Designing a minibinder against high-potential iron-sulfur protein

The target is high-potential iron-sulfur protein from Oceanospirillum.

Target sequence: MDNNRRRVLLWTCTLPLIPFTSQWVYAAFPILSERSHEARLRSYRSNAYKGVKHPDYRQGQICHGCKLFNRIDFGCPVFPRSSVNPQGWCDRWQAR

Starting binder sequence: SEEKEFLRRLKKRLDDTGQILNDIQDEVEERGGDSAAAKAIIATIMQIKKPLYAILDFVEEQMQ

Backbone model:
């Protein structure tokens, strides 16, 4: 039985090295831009608090309170490859 | 009732926290543009909003 291999090689070679274990990059859905074509077709605003000038908008209607909003990944089927802002709004908003 | 008023006040403070995060995100977008650092900060802010809105969900459920 050869039991010496597990312990040895990592100690002596790693002394001057600092581990580079940065996990700053996510495989995240792209954040929906107000300026994208898809957003403008649905009158999407990323922050309804700053005002929405759409005739169907009512104060307090935000993505966080929308039936279609996914609270886990901030996704929405209206924008299937994007993350939306929970304080945003679009013309497909539906009360939960 | 006093419990409902406390929950309403707590909800307002959590909502205000969300708006502060939006203000930071807007400033980072304006100053940082398409830089990798700006995009990483904005992506991280979006992740911070997830537990914040989970707290808001719980508070709203207690208010009903």
């Amino acid at each position: 039985m050869d039991n010496n291999r597990r312990r040895v090689l990592l100690w002596t070679c790693t002394l001057p090295l600092i581990p580079f274990t940065s996990q700053w990059v996510y495989a995240a859905f792209p954040i929906l831009s107000e300026r994208s074509h898809e957003a403008r077709l649905r009158s999407y605003r990323s922050n309804a608090y700053k005002g929405v000038k759409h005739p169907d908008y009512r104060q307090g209607q935000i993505c966080h309170g929308c039936k279609l909003f996914n609270r886990i990944d901030f996704g929405c089927p209206v924008f299937p490859r994007s993350s939306v802002n929970p304080q945003g709004w679009c013309d497909r908003w539906q009360a939960r | 009732s006093e419990e409902k008023e406390f929950l309403r006040r707590l909800k307002k403070r959590l909502d205000d926290t969300g708006q502060i995060l939006n203000d930071i995100q807007d400033e980072v977008e304006e100053r940082g543009g398409d830089s990798a650092a700006a995009k990483a900060i904005i992506a991280t802010i979006m992740q911070i909003k997830k537990p914040l809105y989970a707290i808001l969900d719980f508070v709203e459920e207690q208010m009903q």

All structures here are computed, and every stated effect on binding comes from a calculation rather than an experiment.

1. Q: In the binder's first helix, Q19 hydrogen-bonds to target N47 and rests against target Y49, while L56 in the second helix has no lasting contact. What does Q19Y+L56T do? A: Predicted affinity falls, so the starting design remains the parent, the best design so far. Y19 still meets target Y49 but loses the hydrogen bond. That may contribute, as may threonine's poor fit to helices.

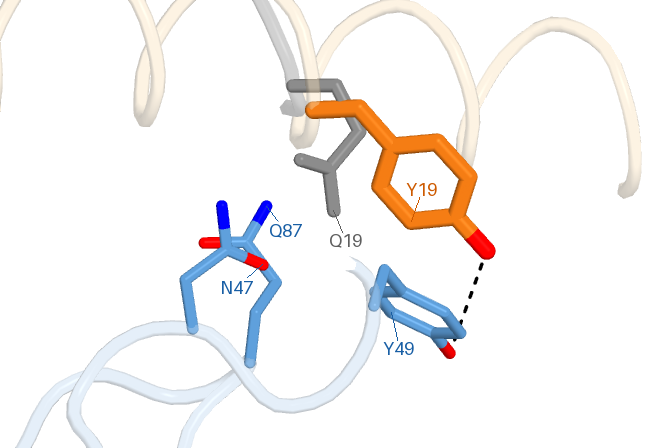
Q19Y with target N47, Y49 and Q87, showing the old side chain in gray, the new one in orange and target residues in blue. The close-ups each come from a single predicted structure, whose polar contacts are dashed; some don't hold up in repeat predictions, and the text doesn't count them.

2. Q: Binder G18 grazes target Q87, and Y53 lies against target H64, P86 and Q87, hydrogen-bonding to the last. How does G18A+Y53F fare? A: It is expected to enhance affinity and becomes the parent. F53 keeps all three packing partners, while the A18 backbone hydrogen-bonds to target Q87. Alanine may steady the helix, and the ring seems to manage without its hydroxyl.

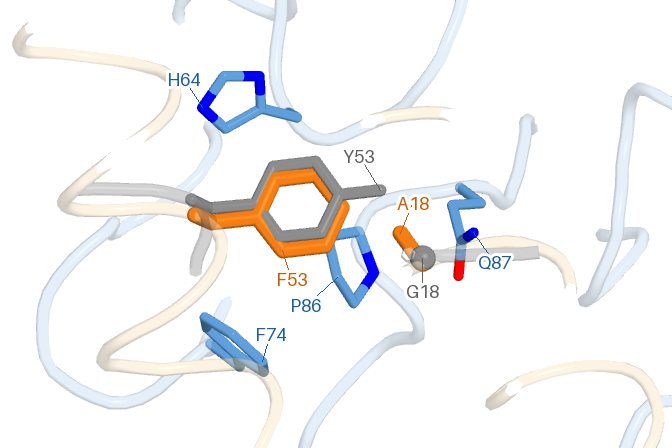
Y53F and G18A with target H64, F74, P86 and Q87.

3. Q: Binder Q25 has no regular partner, and F53 sits against target H64, P86 and Q87. What follows from Q25E+F53Y? A: The pair is predicted to be neutral, and the parent stays. E25 gains a hydrogen bond to target N85, but Y53 and A18 lose their contacts with target Q87. Gains and losses may cancel.

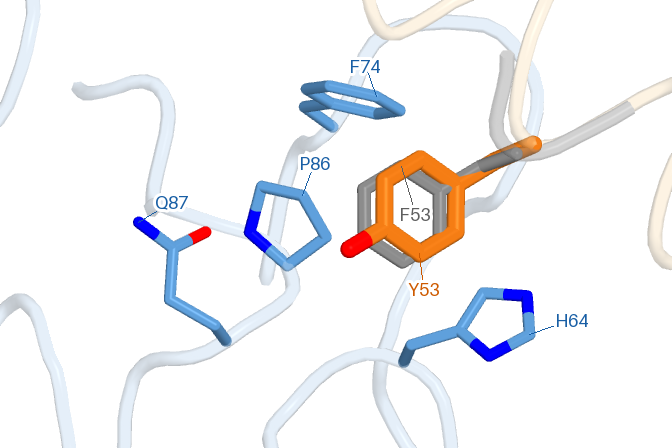
F53Y with target H64, F74, P86 and Q87.

4. Q: Binder K49 packs against target F74 and P86 and hydrogen-bonds to target N85 and Q87. D57 hydrogen-bonds to target H64 and forms a salt bridge with target R71. What about K49M+D57M? A: Predicted affinity falls sharply, and no reliable binding arrangement emerges. Methionine keeps a flexible hydrocarbon stretch but cannot replace either charged group, a likely reason.

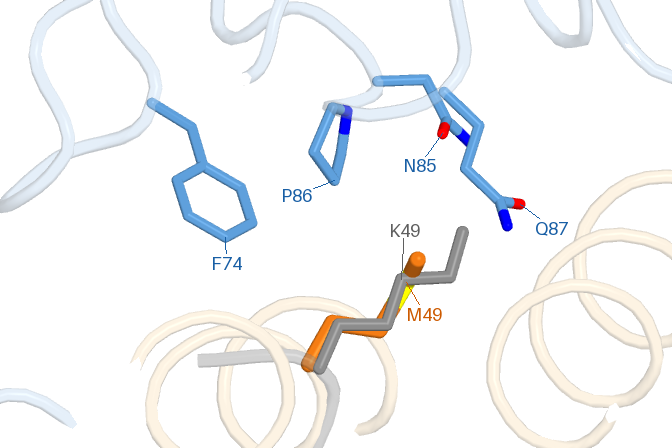
K49M with target F74, N85, P86 and Q87.

5. Q: Binder Q19 now leans on target Y49, and Q25 remains unpartnered. What is the effect of Q19M+Q25L? A: It is predicted to weaken binding greatly. M19 still meets target Y49 and L25 brushes target N85, so the contacts do not explain a drop this large.

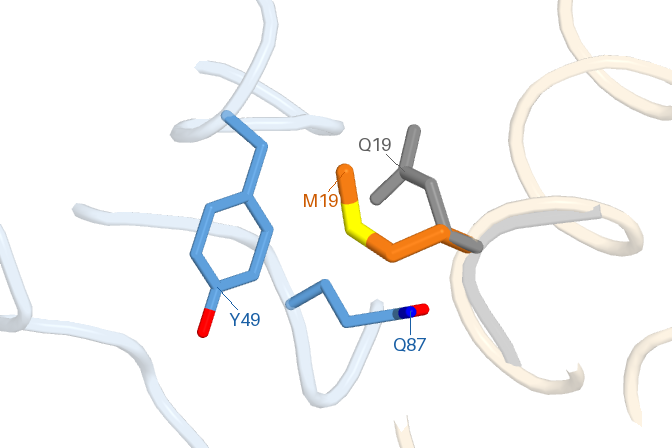
Q19M with target Y49 and Q87, the old binder superimposed on the new pose.

6. Q: On the binder's second helix, A37 has no stable target contact and A43 just reaches target I31. How does A37V+A43Q compare? A: Predicted affinity rises, and both edits are carried forward. V37 still has no partner, while Q43 lightly touches target A28 and I31. Glutamine's longer reach may help, but such faint contacts leave the gain largely unexplained.

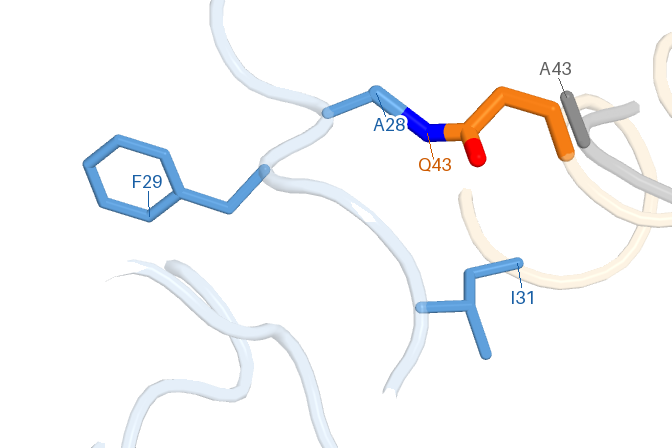
A43Q with target A28, F29 and I31.

7. Q: Binder Q19 rests on target Y49, N22 hydrogen-bonds to target N47 and N85, and Q25 skims target N85. What does Q19N+N22K+Q25R bring? A: It is expected to reduce affinity severely, and the binder's placement becomes uncertain. Lysine cannot accept hydrogen bonds as asparagine does, and two new positive charges near target K50 could be repelled.

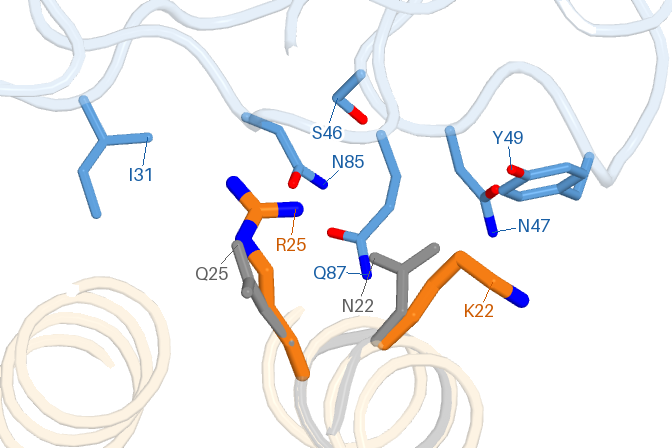
N22K and Q25R, overlaid on the earlier design's pose, with target N47, Y49, N85 and Q87.

8. Q: The backbone of binder A18 hydrogen-bonds to target Q87, and I42 is at the edge of contact with target I31. What comes of A18Q+I42H? A: The pair is predicted to be deleterious. Yet Q18 both packs and hydrogen-bonds with target Q87, and H42 settles against target I31. Added contacts do not account for the result, though putting polar histidine against a hydrophobic side chain could carry a cost.

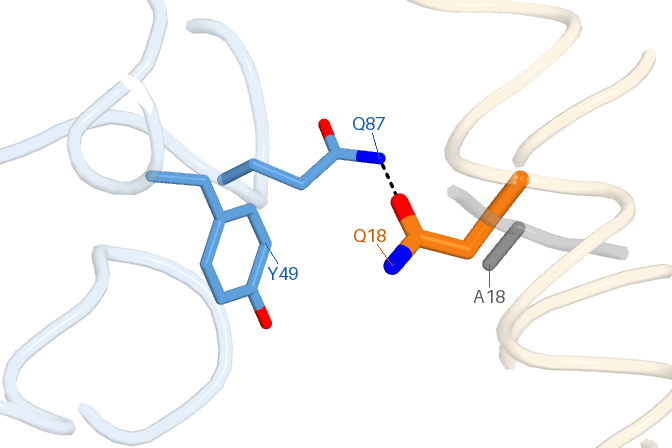
A18Q with target Y49 and Q87.

9. Q: Binder D26 hydrogen-bonds to target N47 and pairs with the charge of target K50, while F53 covers target H64, P86 and Q87. What happens with D26Y+F53T? A: It is predicted to diminish binding drastically, with no dependable model of the complex. A salt-bridging acid and a broad packing ring go together, and either loss could be responsible.

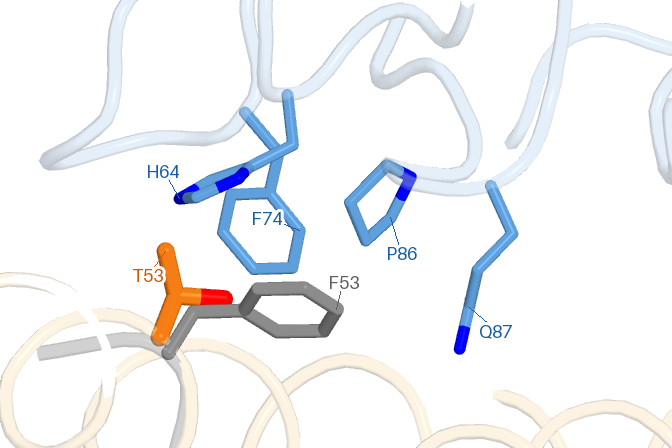
F53T, overlaid on the earlier design's pose, with target H64, F74, P86 and Q87.

10. Q: Binder Q19 contacts target Y49, and K49 runs along target F74 and P86 while hydrogen-bonding to target N85 and Q87. Where does Q19E+K49Y lead? A: Predicted affinity drops steeply, and the binder finds no convincing position. As in step 4, K49 is gone, which suggests that its slender stem and charged tip suit this site. Both steps carry a second edit, however.

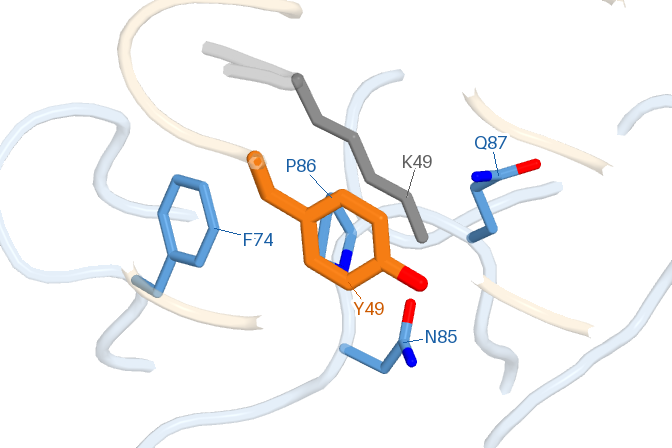
K49Y with target F74, N85, P86 and Q87.

11. Q: Binder N22 hydrogen-bonds to target N47 and N85 and lies against target Q87, which F53 also contacts along with target H64 and P86. What does N22F+F53Y change? A: It is predicted to weaken binding. F22 spreads over target S46, N47, K50, N85 and Q87, while Y53 loses target Q87. Covering these polar groups without hydrogen-bonding to them is probably a poor trade.

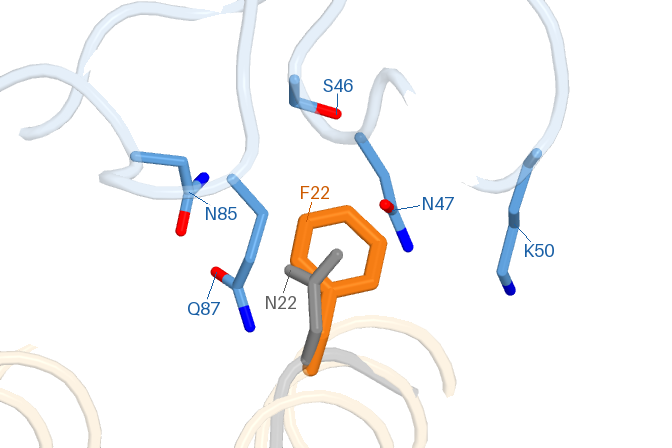
N22F with target S46, N47, K50, N85 and Q87, the old binder superimposed on the new pose.

12. Q: Binder D26 engages target N47 and K50, and D57 engages target H64 and R71, each aspartate making a salt bridge. How does D26Q+D57E do? A: It is expected to reduce affinity. E57 preserves both partners, but Q26 merely grazes target N47, and binder D23 takes over the bridge to target K50. The missing charge at 26 is a plausible cause, although the longer acid at 57 may also fit less well.

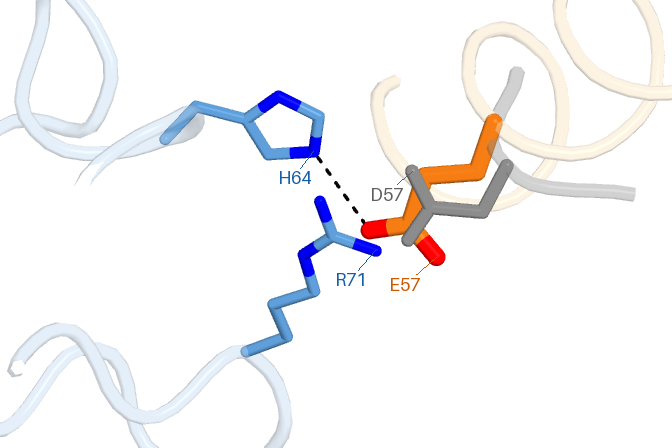
D57E with target H64 and R71.

13. Q: Binder A18 bonds through its backbone to target Q87, N22 bonds to target N47 and N85, and D57 pairs with target H64 and R71. What results from A18L+N22H+D57Y? A: The set is predicted to be strongly deleterious. L18 keeps the backbone bond, H22 trades its hydrogen bonds for one to the backbone of target S46, and Y57 retains both partners without the salt bridge. Three bulkier side chains may also crowd the interface.

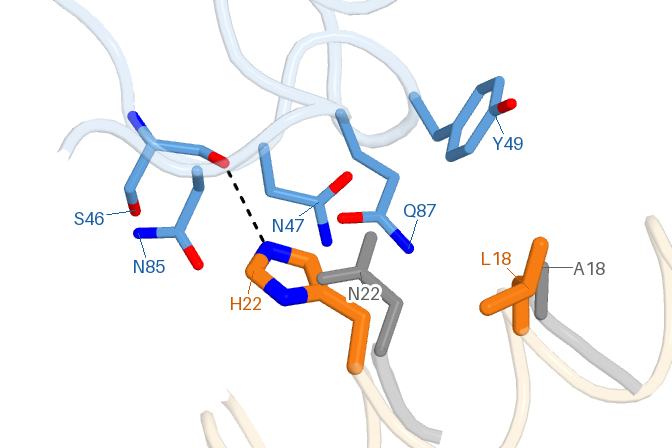
N22H and A18L with target S46, N47, Y49, N85 and Q87.

14. Q: Binder K4, D15 and L56 all lack consistent target contacts. What does K4R+D15E+L56I do? A: It is predicted to boost binding and becomes the parent. R4 stays unpartnered, I56 brushes target H64, and the E15 backbone replaces that of A18 in bonding to target Q87. Binder Q19 gains hydrogen bonds to target N47 and Q87, while N22 loses its bond to target N47. These conservative edits may reseat the first helix, but none can be credited alone.

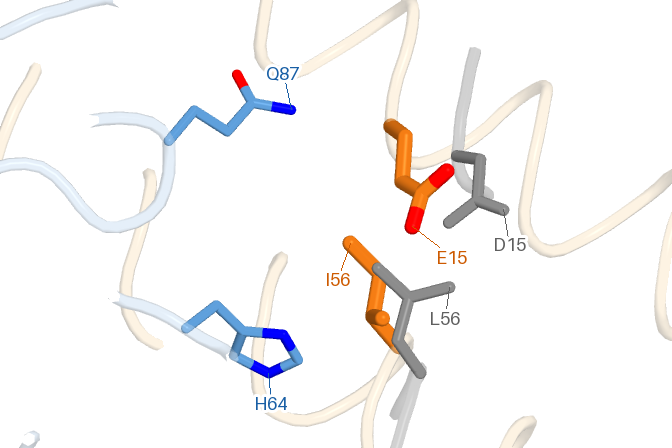
D15E and L56I with target H64 and Q87.

15. Q: Binder Q43 now packs against target I31, and F53 against target H64, P86 and Q87. What follows from Q43A+F53Y? A: Predicted affinity falls. A43 scarcely reaches target I31, and although Y53 hydrogen-bonds to target Q87, binder E15 and Q19 lose their hydrogen bonds. The hydroxyl may compete for target Q87, or the lost packing at 43 may matter more.

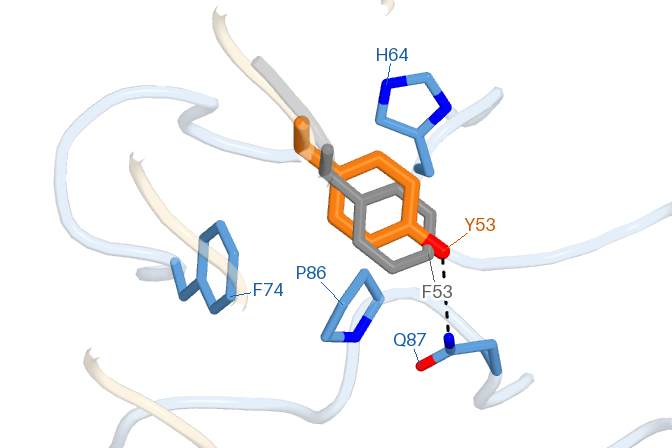
F53Y with target H64, F74, P86 and Q87.

16. Q: Binder N22 hydrogen-bonds to target Q87, D23 forms a salt bridge with target K50, and F53 lies on target H64, P86 and Q87. How does N22T+D23E+F53N fare? A: It is expected to reduce affinity greatly. T22 keeps the bond, but E23 loses the bridge. N53 hydrogen-bonds to target H64 and the backbone of target R71 and touches target F74, leaving target P86 and Q87 behind. New polar contacts apparently cannot offset the lost ring and bridge.

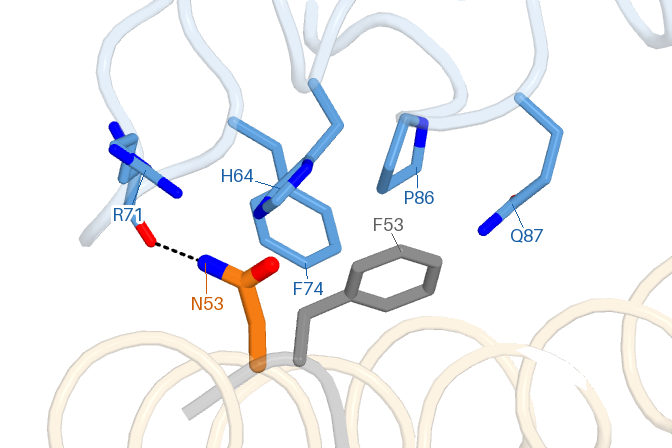
F53N with target H64, R71, F74, P86 and Q87.

17. Q: Binder Q19 hydrogen-bonds to target N47 and Q87 and rests on target Y49, while D57 pairs with target H64 and R71. What about Q19L+D57N? A: It is predicted to diminish binding. L19 retains only target Y49, and N57 hydrogen-bonds to both partners but cannot form a salt bridge. Similar size seems insufficient when the amide at 19 and the charge at 57 are removed.

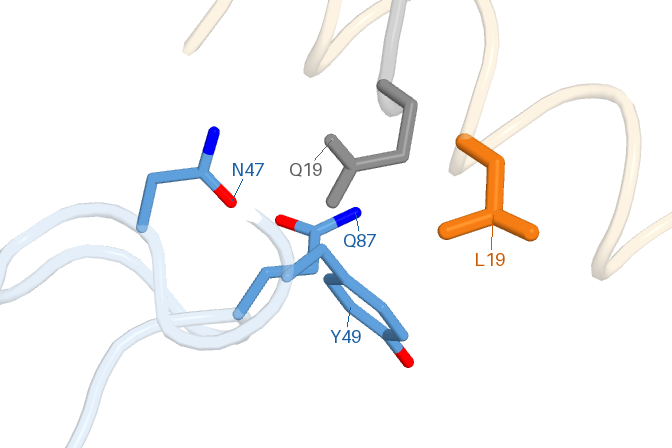
Q19L with target N47, Y49 and Q87.

18. Q: Binder I56 and E60 each make glancing contact with target H64. What is the effect of I56Q+E60S? A: Predicted affinity declines. Q56 still skims target H64, S60 loses touch, and binder E15 and Q19 give up their hydrogen bonds. The effect looks indirect, and as in step 1, a polar residue at 56 may support the helices less well.

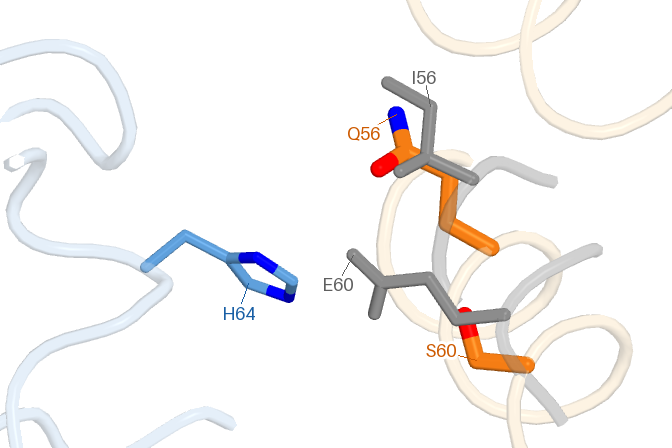
E60S and I56Q with target H64.

19. Q: Binder A18 lightly touches target Q87, Q43 rests on target I31, and F53 covers target H64, P86 and Q87. What does A18L+Q43A+F53Y bring? A: It is predicted to weaken binding substantially. L18 and A43 make only faint contact, Y53 loses target Q87, and the hydrogen bonds of binder E15 and Q19 vanish. This is step 15 plus A18L, with a larger loss, so leucine appears costly here, perhaps through its bulk.

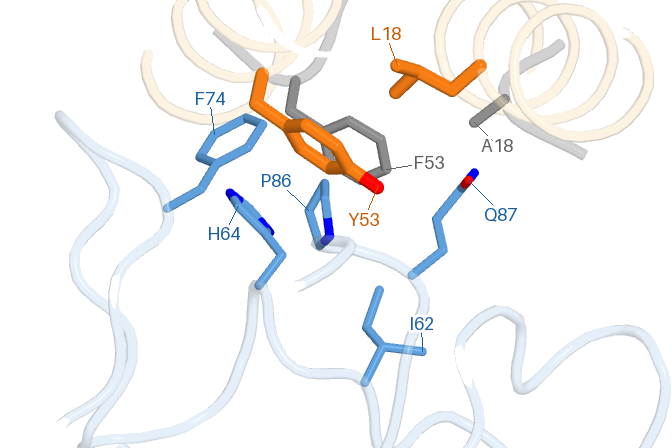
F53Y and A18L with target I62, H64, F74, P86 and Q87.

The best design is the parent from step 14, carrying K4R+D15E+G18A+A37V+A43Q+Y53F+L56I. Its interface is modelled with confidence, and its predicted affinity is far above that of the start.

Final binder sequence: SEEREFLRRLKKRLEDTAQILNDIQDEVEERGGDSAVAKAIIQTIMQIKKPLFAIIDFVEEQMQ

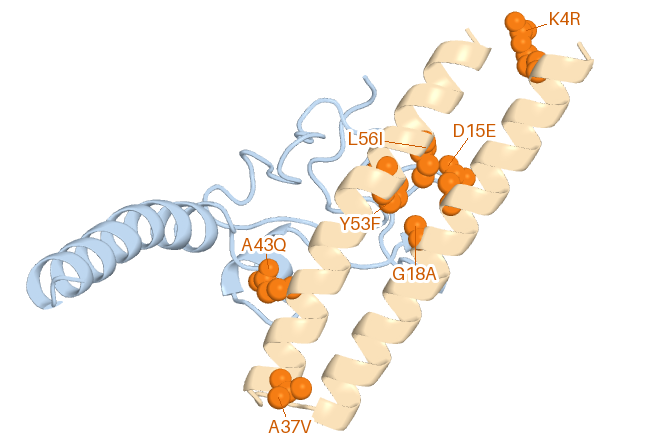
The whole final complex, with the target in pale blue, the binder in pale orange and side chains that differ from the start as orange spheres.

Because edits came in groups, most single-position preferences are inferences. On the binder's first helix, the predictions favor a polar face: amides at Q19 and N22 for target N47 and Q87, and aspartates at 23 and 26 for target K50. They also favor a small alanine at 18, near where the E15 backbone meets target Q87.

On the second helix, they favor an aromatic ring at 53, preferably phenylalanine, against target H64, P86 and Q87. Lysine suits 49, beside target F74 and N85, as does aspartate at 57 for target H64 and R71, with a hydrophobic neighbor at 56. Binder Q43 reaches target I31. Two untested residues complete the interface: binder M46 on target I31, F74, S83 and V84, and binder K50 on target D73 and F74.

The predictions argue against bulk at binder positions 18 and 22, hydrophobic replacements for Q19, small polar residues at 53, and removing the charge at 26, 49 or 57. They favor preserving these polar pairings around the aromatic contact over simply adding more contacts.